# Reading nanobody mutants against a DUF2200 domain-containing protein

The target is a DUF2200 domain-containing protein: MHRIFTTSFASVYPHYVTKVEGKGRTKAELHEVIEWLTGFDEAALAAHLDAGTTFADFFAAATINPNAALITGSVCGVKVQEVEDPLMRQIRYLDKLVDELAKGRPMAKILRHP

The starting nanobody, numbered sequentially and not by an antibody scheme: QVQLVESGGGLVQPGGSLRLSCVASGFTLSSDKFGYMGWFRQAPGKEREGLSLIGLDSRGETSYSDSVKGRFTISRDNAKNTVYLQMNSLKPEDTAVYYCVAFLFRDGEWWLYWGQGTQVTVSS

Predicted complex (target, then binder):
Amino acid sequence: MHRIFTTSFASVYPHYVTKVEGKGRTKAELHEVIEWLTGFDEAALAAHLDAGTTFADFFAAATINPNAALITGSVCGVKVQEVEDPLMRQIRYLDKLVDELAKGRPMAKILRHP
Amino acid sequence: QVQLVESGGGLVQPGGSLRLSCVASGFTLSSDKFGYMGWFRQAPGKEREGLSLIGLDSRGETSYSDSVKGRFTISRDNAKNTVYLQMNSLKPEDTAVYYCVAFLFRDGEWWLYWGQGTQVTVSS
Repeated sequence: MHRIFTTSFASVYPHYVTKVEGKGRTKAELHEVIEWLTGFDEAALAAHLDAGTTFADFFAAATINPNAALITGSVCGVKVQEVEDPLMRQIRYLDKLVDELAKGRPMAKILRHP
Repeated sequence: QVQLVESGGGLVQPGGSLRLSCVASGFTLSSDKFGYMGWFRQAPGKEREGLSLIGLDSRGETSYSDSVKGRFTISRDNAKNTVYLQMNSLKPEDTAVYYCVAFLFRDGEWWLYWGQGTQVTVSS
């Protein structure tokens, strides 16, 4: 998946914004979630959006928050559970956090800590 | 609701060819802007390996792993809601279970679906 998946993060990002804003959350909250997950600061996130960085390169450049392992639940249909691709796992983490934003979960609960 | 059904696997001699088919139901190949379909495989004792993806938008962009580039060709037939993998110049190391995958972006999130797999065996 990782090498053959060439979708840019920037091409999907507006859809994440639309999802959270449609539920009364803010773009700033979305950025806080992305930055928590990836370790990027605001400038780094903006640079990736401007450069059209692929999801694969975006996550390869990230320092994934170690507390991402506390993210549970699934938003995907899975028929075969034998192998989980690292890129797909990272995308699922992001999708789960965005879903929680859209469902009105408090930020303190979304941003996992032990 | 989304289902992926693979077919076309079997036993073939080295240097031979096979064509795998994946029939999709529960969505339409031509309707997703940020969707992909494609093929992974898993050989005994090895990790699942991504082989090829094809975009579901009008551009239908394709991508291939280095291990199959030049030998395998992905294509789609929107009228039949089907994606194909043409496998030429098959080698014993291509022996694996081949899985169809759909990777769909809907309602602001990615959905991942796998087929049940079809066995390909390349042996003399």

Every statement about binding here rests on a computed assessment of predicted structures, not on measurement.

## 1. Y36Q+Y113T

Y36Q in CDR1 and Y113T in CDR3 give a mutant predicted to bind far better than the start. Binder Tyr36 lies against target Phe5 and hydrogen-bonds to Thr7. In a shifted pose, the slimmer Gln36 stays on Phe5 and bonds to the backbone and side chain of target Thr6. Binder Tyr113 rests on target Gly77, whereas Thr113 has no steady partner.

A flexible amide may suit this target loop, but neither mutation can take the credit alone. This mutant becomes the template, the best design so far, on which further mutations are made.

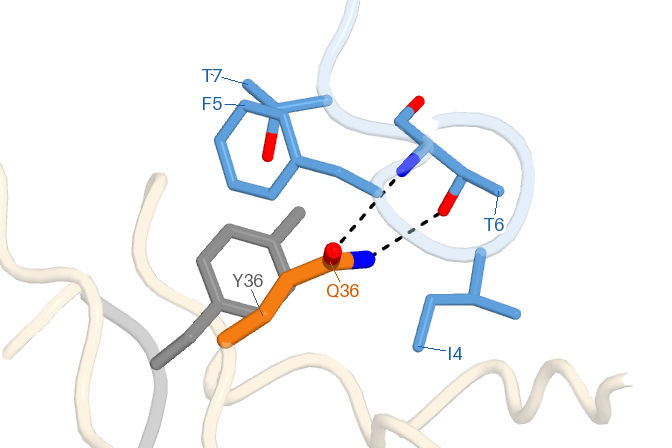
Y36Q is shown with the old side chain in gray, the new one in orange, and target Ile4, Phe5, Thr6 and Thr7 in blue. The close-ups each come from a single predicted structure, whose polar contacts are dashed; a bond that most other predictions lack is treated as absent in the text.

## 2. Q36H+G108W

With Q36H+G108W, predicted binding is far worse than the template's. Binder Gln36 engages target Phe5 and Thr6, while Gly108 in CDR3 only grazes target Tyr16, Lys19 and Asp95. The mutant cannot be placed reliably, so there are no new contacts to read. Either added ring could be hard to accommodate.

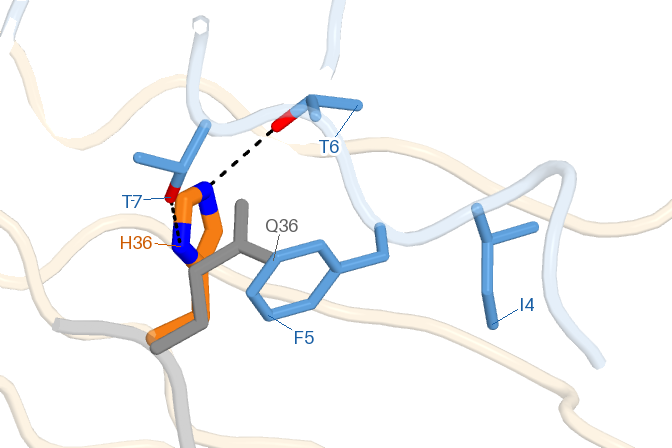
Q36H is shown beside target Ile4, Phe5, Thr6 and Thr7.

## 3. F103L

The CDR3 mutant F103L is predicted to bind far worse. Binder Phe103 touches both target Phe5, in a loop, and Met88, in a helix. Leu103 contacts Ile4 and Phe5 but no longer reaches Met88. Binder Gln36 and Leu53 also come off Phe5, and binder Ser63 loses its hydrogen bond to the Ile4 backbone. Leucine is still hydrophobic, so the ring's size and shape probably help organize this cluster.

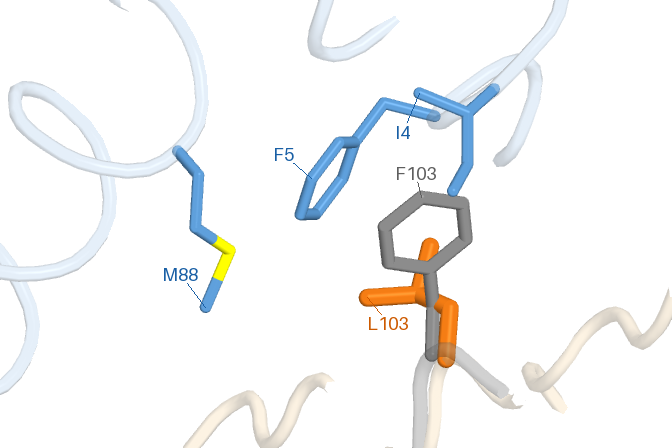
F103L is shown with target Ile4, Phe5 and Met88.

## 4. D107K

D107K leaves predicted binding about the same, and the template keeps aspartate. At this CDR3 position, both Asp107 and Lys107 only brush target Lys19. Reversing a charge near a lysine might seem important, but a side chain so loosely engaged probably contributes little with either sign.

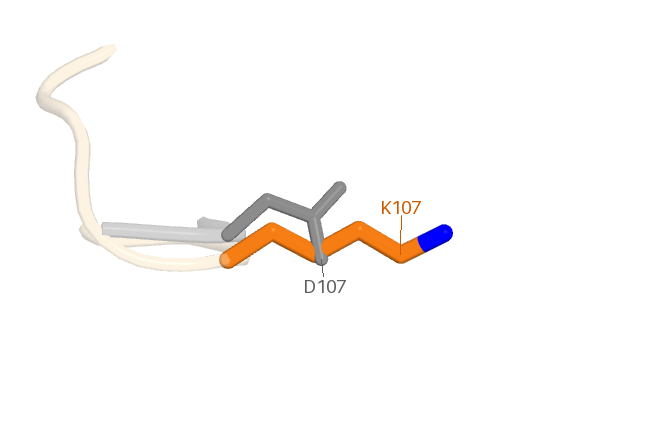
D107K is shown with no target residue close enough to draw.

## 5. Q36D

Q36D is predicted to bind worse than the template. Binder Gln36 sits against target Phe5 and Thr6, but the mutant adopts a different pose, in which Asp36 hydrogen-bonds to target His15 and forms a salt bridge with Lys19. The shorter, charged side chain may be a poor neighbor for Phe5. A new salt bridge has to be judged along with the pose that produces it.

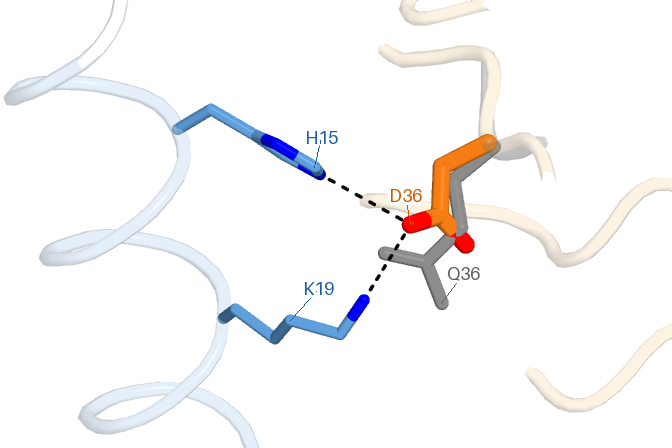
Q36D is shown with target His15 and Lys19, the old binder laid onto the new pose.

## 6. W110Y+W111E

Changing adjacent CDR3 residues with W110Y+W111E makes predicted binding far worse. Binder Trp110 spreads over target Phe5, Thr7, Phe55, Ile91 and Asp95, and binder Trp111 rests on target Cys76. No dependable pose emerges for the mutant. Tyrosine offers less surface than tryptophan and glutamate puts charge in place of a ring, so lost packing is plausible, though the two effects cannot be separated.

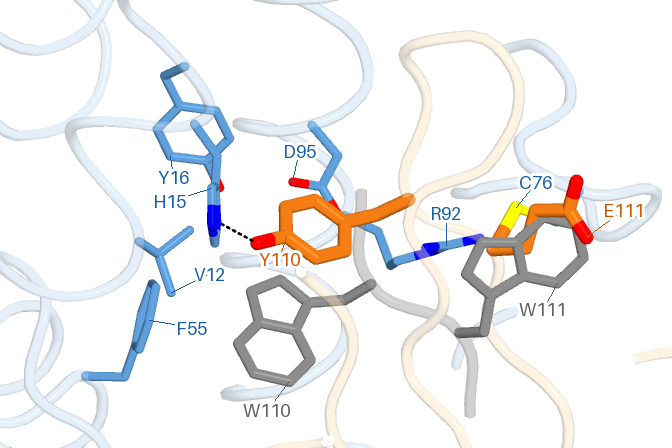
W110Y+W111E is shown with target Val12, His15, Tyr16, Phe55, Cys76, Arg92 and Asp95.

## 7. F105Y

F105Y adds a hydroxyl in CDR3, and the mutant is predicted to bind far worse. Binder Phe105 nestles among Val12, His15 and Tyr16 on a target helix. Tyr105 touches and hydrogen-bonds to His15 but leaves the others. Binder Ser63 also lets go of target Ile4, and binder Glu109 loses its salt bridge with target Lys19. The site seems to favor a nonpolar ring tip, and making room for the hydroxyl may disturb the wider interface.

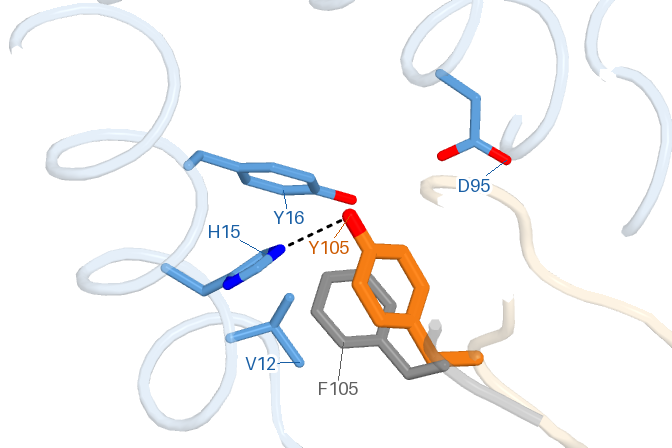
F105Y is shown with target Val12, His15, Tyr16 and Asp95.

## 8. F103V

For F103V, the prediction is far worse binding. Like leucine, binder Val103 keeps target Phe5 and picks up Ile4 while giving up Met88. Binder Gln36 and Leu53 again lose their packing on Phe5, and a new hydrogen bond from Gln36 to its backbone does not compensate. Both aliphatic replacements suggest that this position needs the reach of an aromatic ring.

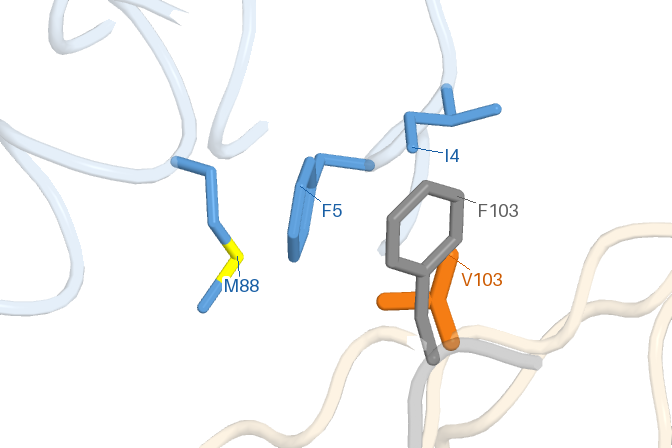
F103V is shown with target Ile4, Phe5 and Met88.

## 9. Q36V

The Q36V mutant is predicted to bind about as well as the template and is not carried forward. Binder Val36 stays against target Phe5 but cannot make glutamine's hydrogen bonds to Thr6. Nearby, binder Phe103 exchanges target Met88 for Ile91. The Thr6 bonds therefore look dispensable here, and a neutral side chain that fits against Phe5 may matter more.

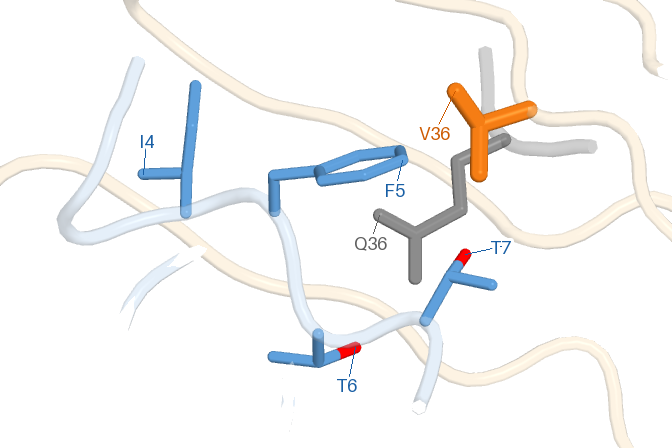
Q36V is shown beside target Ile4, Phe5, Thr6 and Thr7.

## 10. F34H+F103V

Together, F34H+F103V give far worse predicted binding. In CDR1, His34 preserves the contacts of Phe34 with target Thr7, Ser11, Val12 and His15, and adds a hydrogen bond to His15. Binder Val103 again misses target Met88, with the same loosening around Phe5. Since F103V alone is very damaging in mutant 8, it could account for this result, leaving the histidine's own effect unknown.

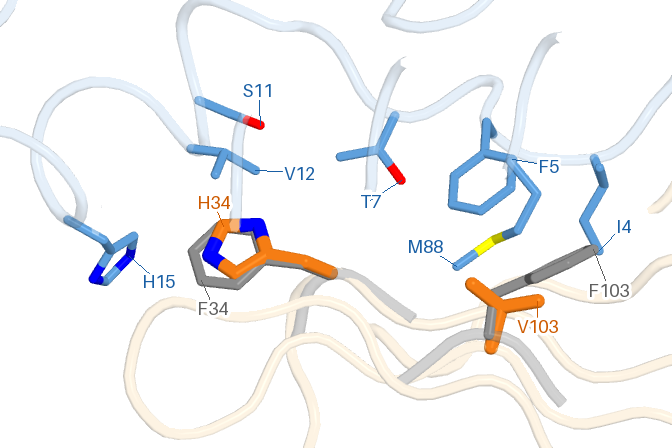
F34H+F103V is shown with target Ile4, Phe5, Thr7, Ser11, Val12, His15 and Met88.

## 11. Q36S+L112R

Q36S+L112R is predicted to bind far worse. In the template, Gln36 meets target Phe5 and Thr6, and Leu112 in CDR3 leans on target Met88. The mutant has no trustworthy pose. Serine may be too small to pack well, and arginine may be repelled by target Arg92, but both ideas are inferences from the template.

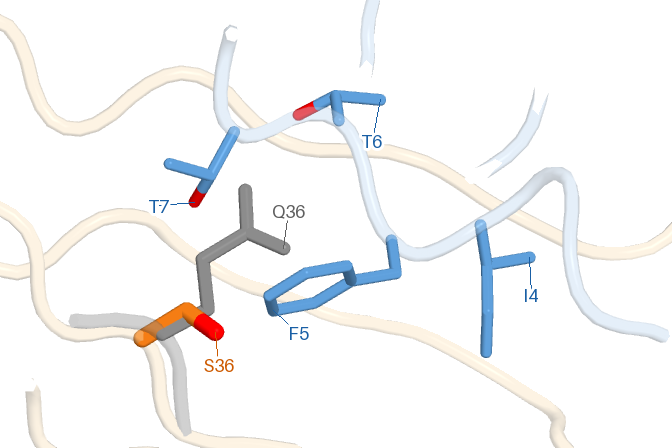
Q36S is shown with target Ile4, Phe5, Thr6 and Thr7, the mutant laid onto the template's pose.

## 12. F105S+L112I

Predicted binding is far worse with F105S+L112I. Binder Phe105 covers target Val12, His15 and Tyr16, and binder Leu112 touches target Met88, but where their replacements sit is uncertain. Removing the ring is the more drastic change and the likelier cause, given how sensitive that position is in mutant 7. Isoleucine is not tested alone.

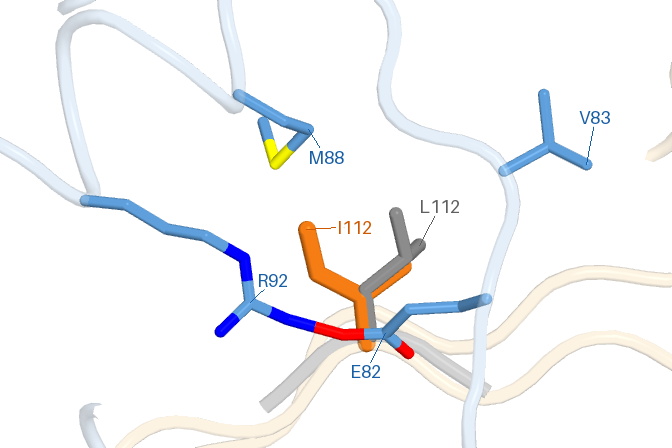
L112I is shown with target Glu82, Val83, Met88 and Arg92, the mutant laid onto the template's pose.

## 13. E109G+L112E

The CDR3 mutant E109G+L112E is predicted to bind better and becomes the template. Binder Glu109 forms a salt bridge with target Lys19 and lies against Cys76 and Asp95, but is also near the like charge of Asp99. Gly109 gives up the bridge and only skims Cys76 and Asp95. At binder position 112, leucine's contact with target Met88 gives way to a salt bridge from Glu112 to target Arg92. Binder Gln36 also gains hydrogen bonds to target Thr7.

In effect, a negative charge moves from a partly acidic neighborhood to a site beside arginine. Relieved repulsion, the new pairing or both could explain the gain.

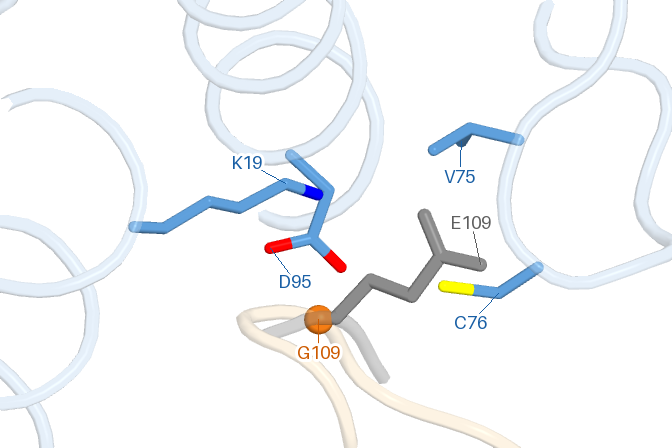
E109G is shown with target Lys19, Val75, Cys76 and Asp95.

## 14. G109K+E112K

Against the new template, G109K+E112K is predicted to bind far worse. Binder Gly109 makes little contact, while Glu112 pairs with target Arg92. The mutant yields no reliable arrangement, but Lys112 would replace that attraction with repulsion. This agrees with the arginine in mutant 11, although each case includes a second mutation.

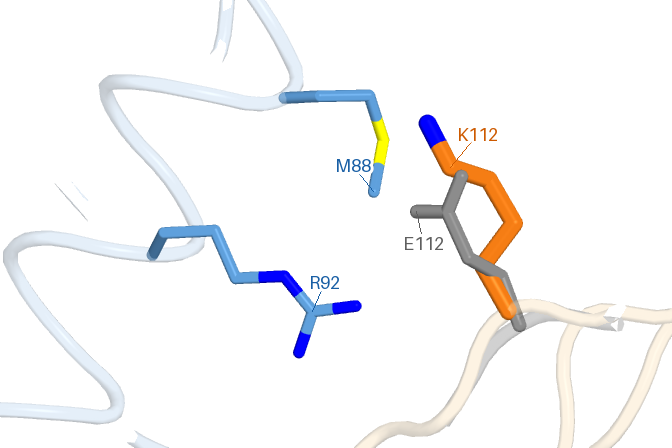
E112K is shown with target Met88 and Arg92, the mutant laid onto the template's pose.

## 15. F34L

With F34L in CDR1, the nanobody is predicted to bind better, and the mutation joins the template. Before the change, binder Phe34 rests on target Ser11 and His15, whereas Leu34 rests on Ser11 and Val12. Binder Trp110 gains packing on target Asp95, and the backbone hydrogen bond to target Lys19 passes from binder Asp107 to Gly108. The smaller hydrophobic side chain may fit this helix more snugly and let CDR3 settle.

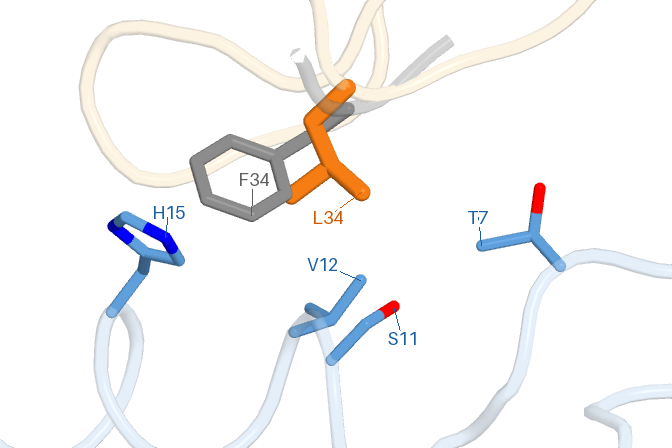
F34L is shown with target Thr7, Ser11, Val12 and His15.

## 16. Q36Y+W111R

Q36Y+W111R makes predicted binding far worse. Binder Gln36 now hydrogen-bonds along target Ile4, Thr6 and Thr7, while Tyr36 retains only the packing on Phe5. Binder Arg111 still touches target Cys76, as Trp111 does, but brings a charge and lacks the broad ring. The result is consistent with mutant 1 in favoring glutamine over tyrosine, though neither comparison isolates that change.

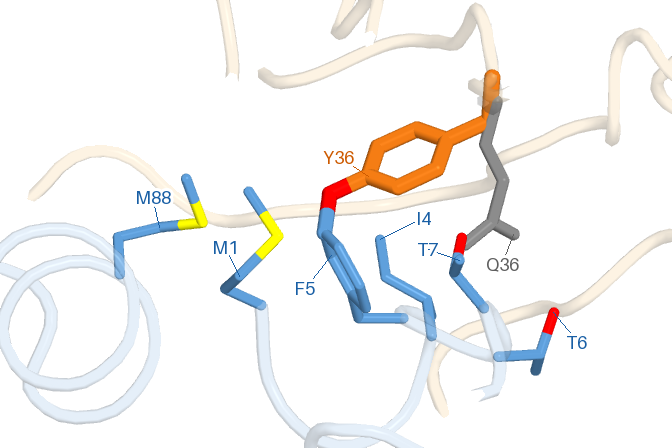
Q36Y is shown with target Met1, Ile4, Phe5, Thr6, Thr7 and Met88.

## 17. L34Y+G55S

The mutant carrying L34Y in CDR1 and G55S in CDR2 is predicted to bind far worse. Where binder Leu34 lies on target Ser11 and Val12, Tyr34 lies on Thr7 and Val12 and bonds to the Ser11 backbone. Binder Gly55 has no steady contact, and Ser55 scarcely reaches target Arg3. The pose shifts, taking binder Gln36 away from target Phe5 and Thr6 toward Arg3. Tyrosine's bulk may drive this, but serine could also alter CDR2.

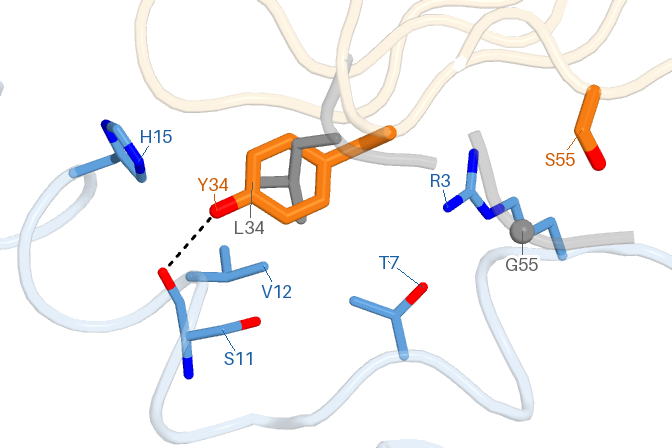
L34Y+G55S is shown with target Arg3, Thr7, Ser11, Val12 and His15.

## 18. L53F

L53F, in CDR2, is predicted to bind worse. Binder Leu53 touches target Ile4 and Phe5, but Phe53 keeps only Ile4. Also lost are the hydrogen bond from binder Gln36 to the target Thr6 side chain, the packing of binder Phe40 on Ile4, and the salt bridge from binder Asp66 to target Arg3. The larger ring probably crowds this end of the target.

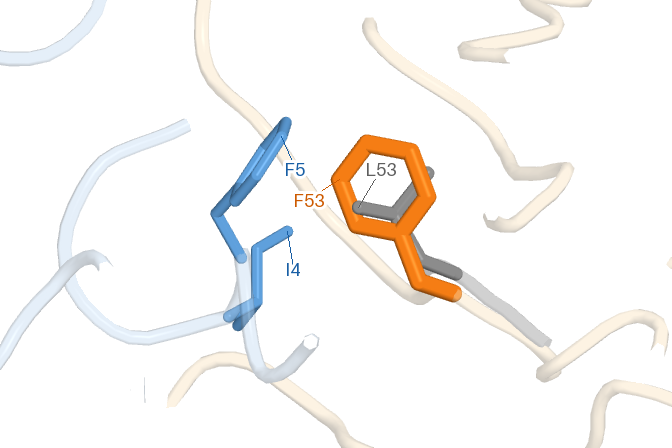
L53F is shown with target Ile4 and Phe5.

## 19. F103W+G108W

For F103W+G108W, predicted binding is worse, so the template stands. Binder Trp103 keeps phenylalanine's contacts with target Met1, Phe5 and Met88. Binder Trp108 retains glycine's backbone bond to target Lys19 and adds packing on His15, Thr18 and Lys19. However, binder Glu112 loses its salt bridge with target Arg92. That loss may outweigh the added packing, and the contacts do not reveal which tryptophan is responsible.

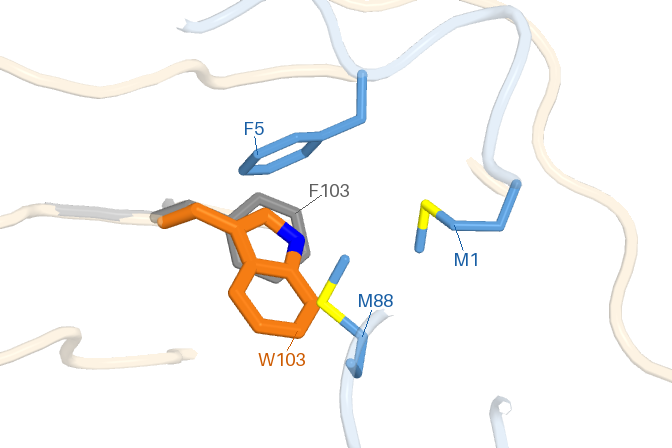
F103W is shown with target Met1, Phe5 and Met88.

## The final design

Mutant 15 is the best overall, carrying F34L+Y36Q+E109G+L112E+Y113T. It is predicted to bind far better than the start, with a confidently modelled interface.

Its sequence is: QVQLVESGGGLVQPGGSLRLSCVASGFTLSSDKLGQMGWFRQAPGKEREGLSLIGLDSRGETSYSDSVKGRFTISRDNAKNTVYLQMNSLKPEDTAVYYCVAFLFRDGGWWETWGQGTQVTVSS

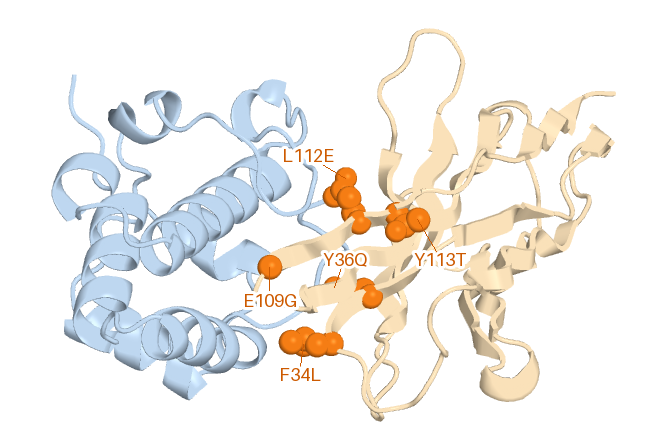
The final complex is shown with the target in pale blue, the binder in pale orange, and side chains that differ from the start as orange spheres.

## What this target wants from a binder

The predictions favor closely fitted hydrophobic packing around target Phe5 and the neighboring helices. The clearest preferences are for phenylalanine at binder position 103, spanning target Phe5 and Met88, and at 105, against target Val12, His15 and Tyr16. Leucine does better than phenylalanine at binder positions 34 and 53. Binder Trp110, which packs broadly, and Trp111 look worth keeping, although neither is changed alone.

Along the target's N-terminal loop, the predictions favor glutamine at binder position 36, with valine comparable where tested. Framework Phe40, Ser63 and Asp66 support this region through target Met1, Ile4 and Arg3. Binder Gly109 and Glu112 are favored as a pair, placing negative charge by target Arg92 and away from Asp99, while binder position 107 tolerates either charge.

The predictions argue against smaller aliphatic residues at binder position 103, a hydroxyl at 105 and aspartate at 36. Less certainly, because the mutations come in pairs, they disfavor positive charge at 112, tryptophan at 108 and rings at 36.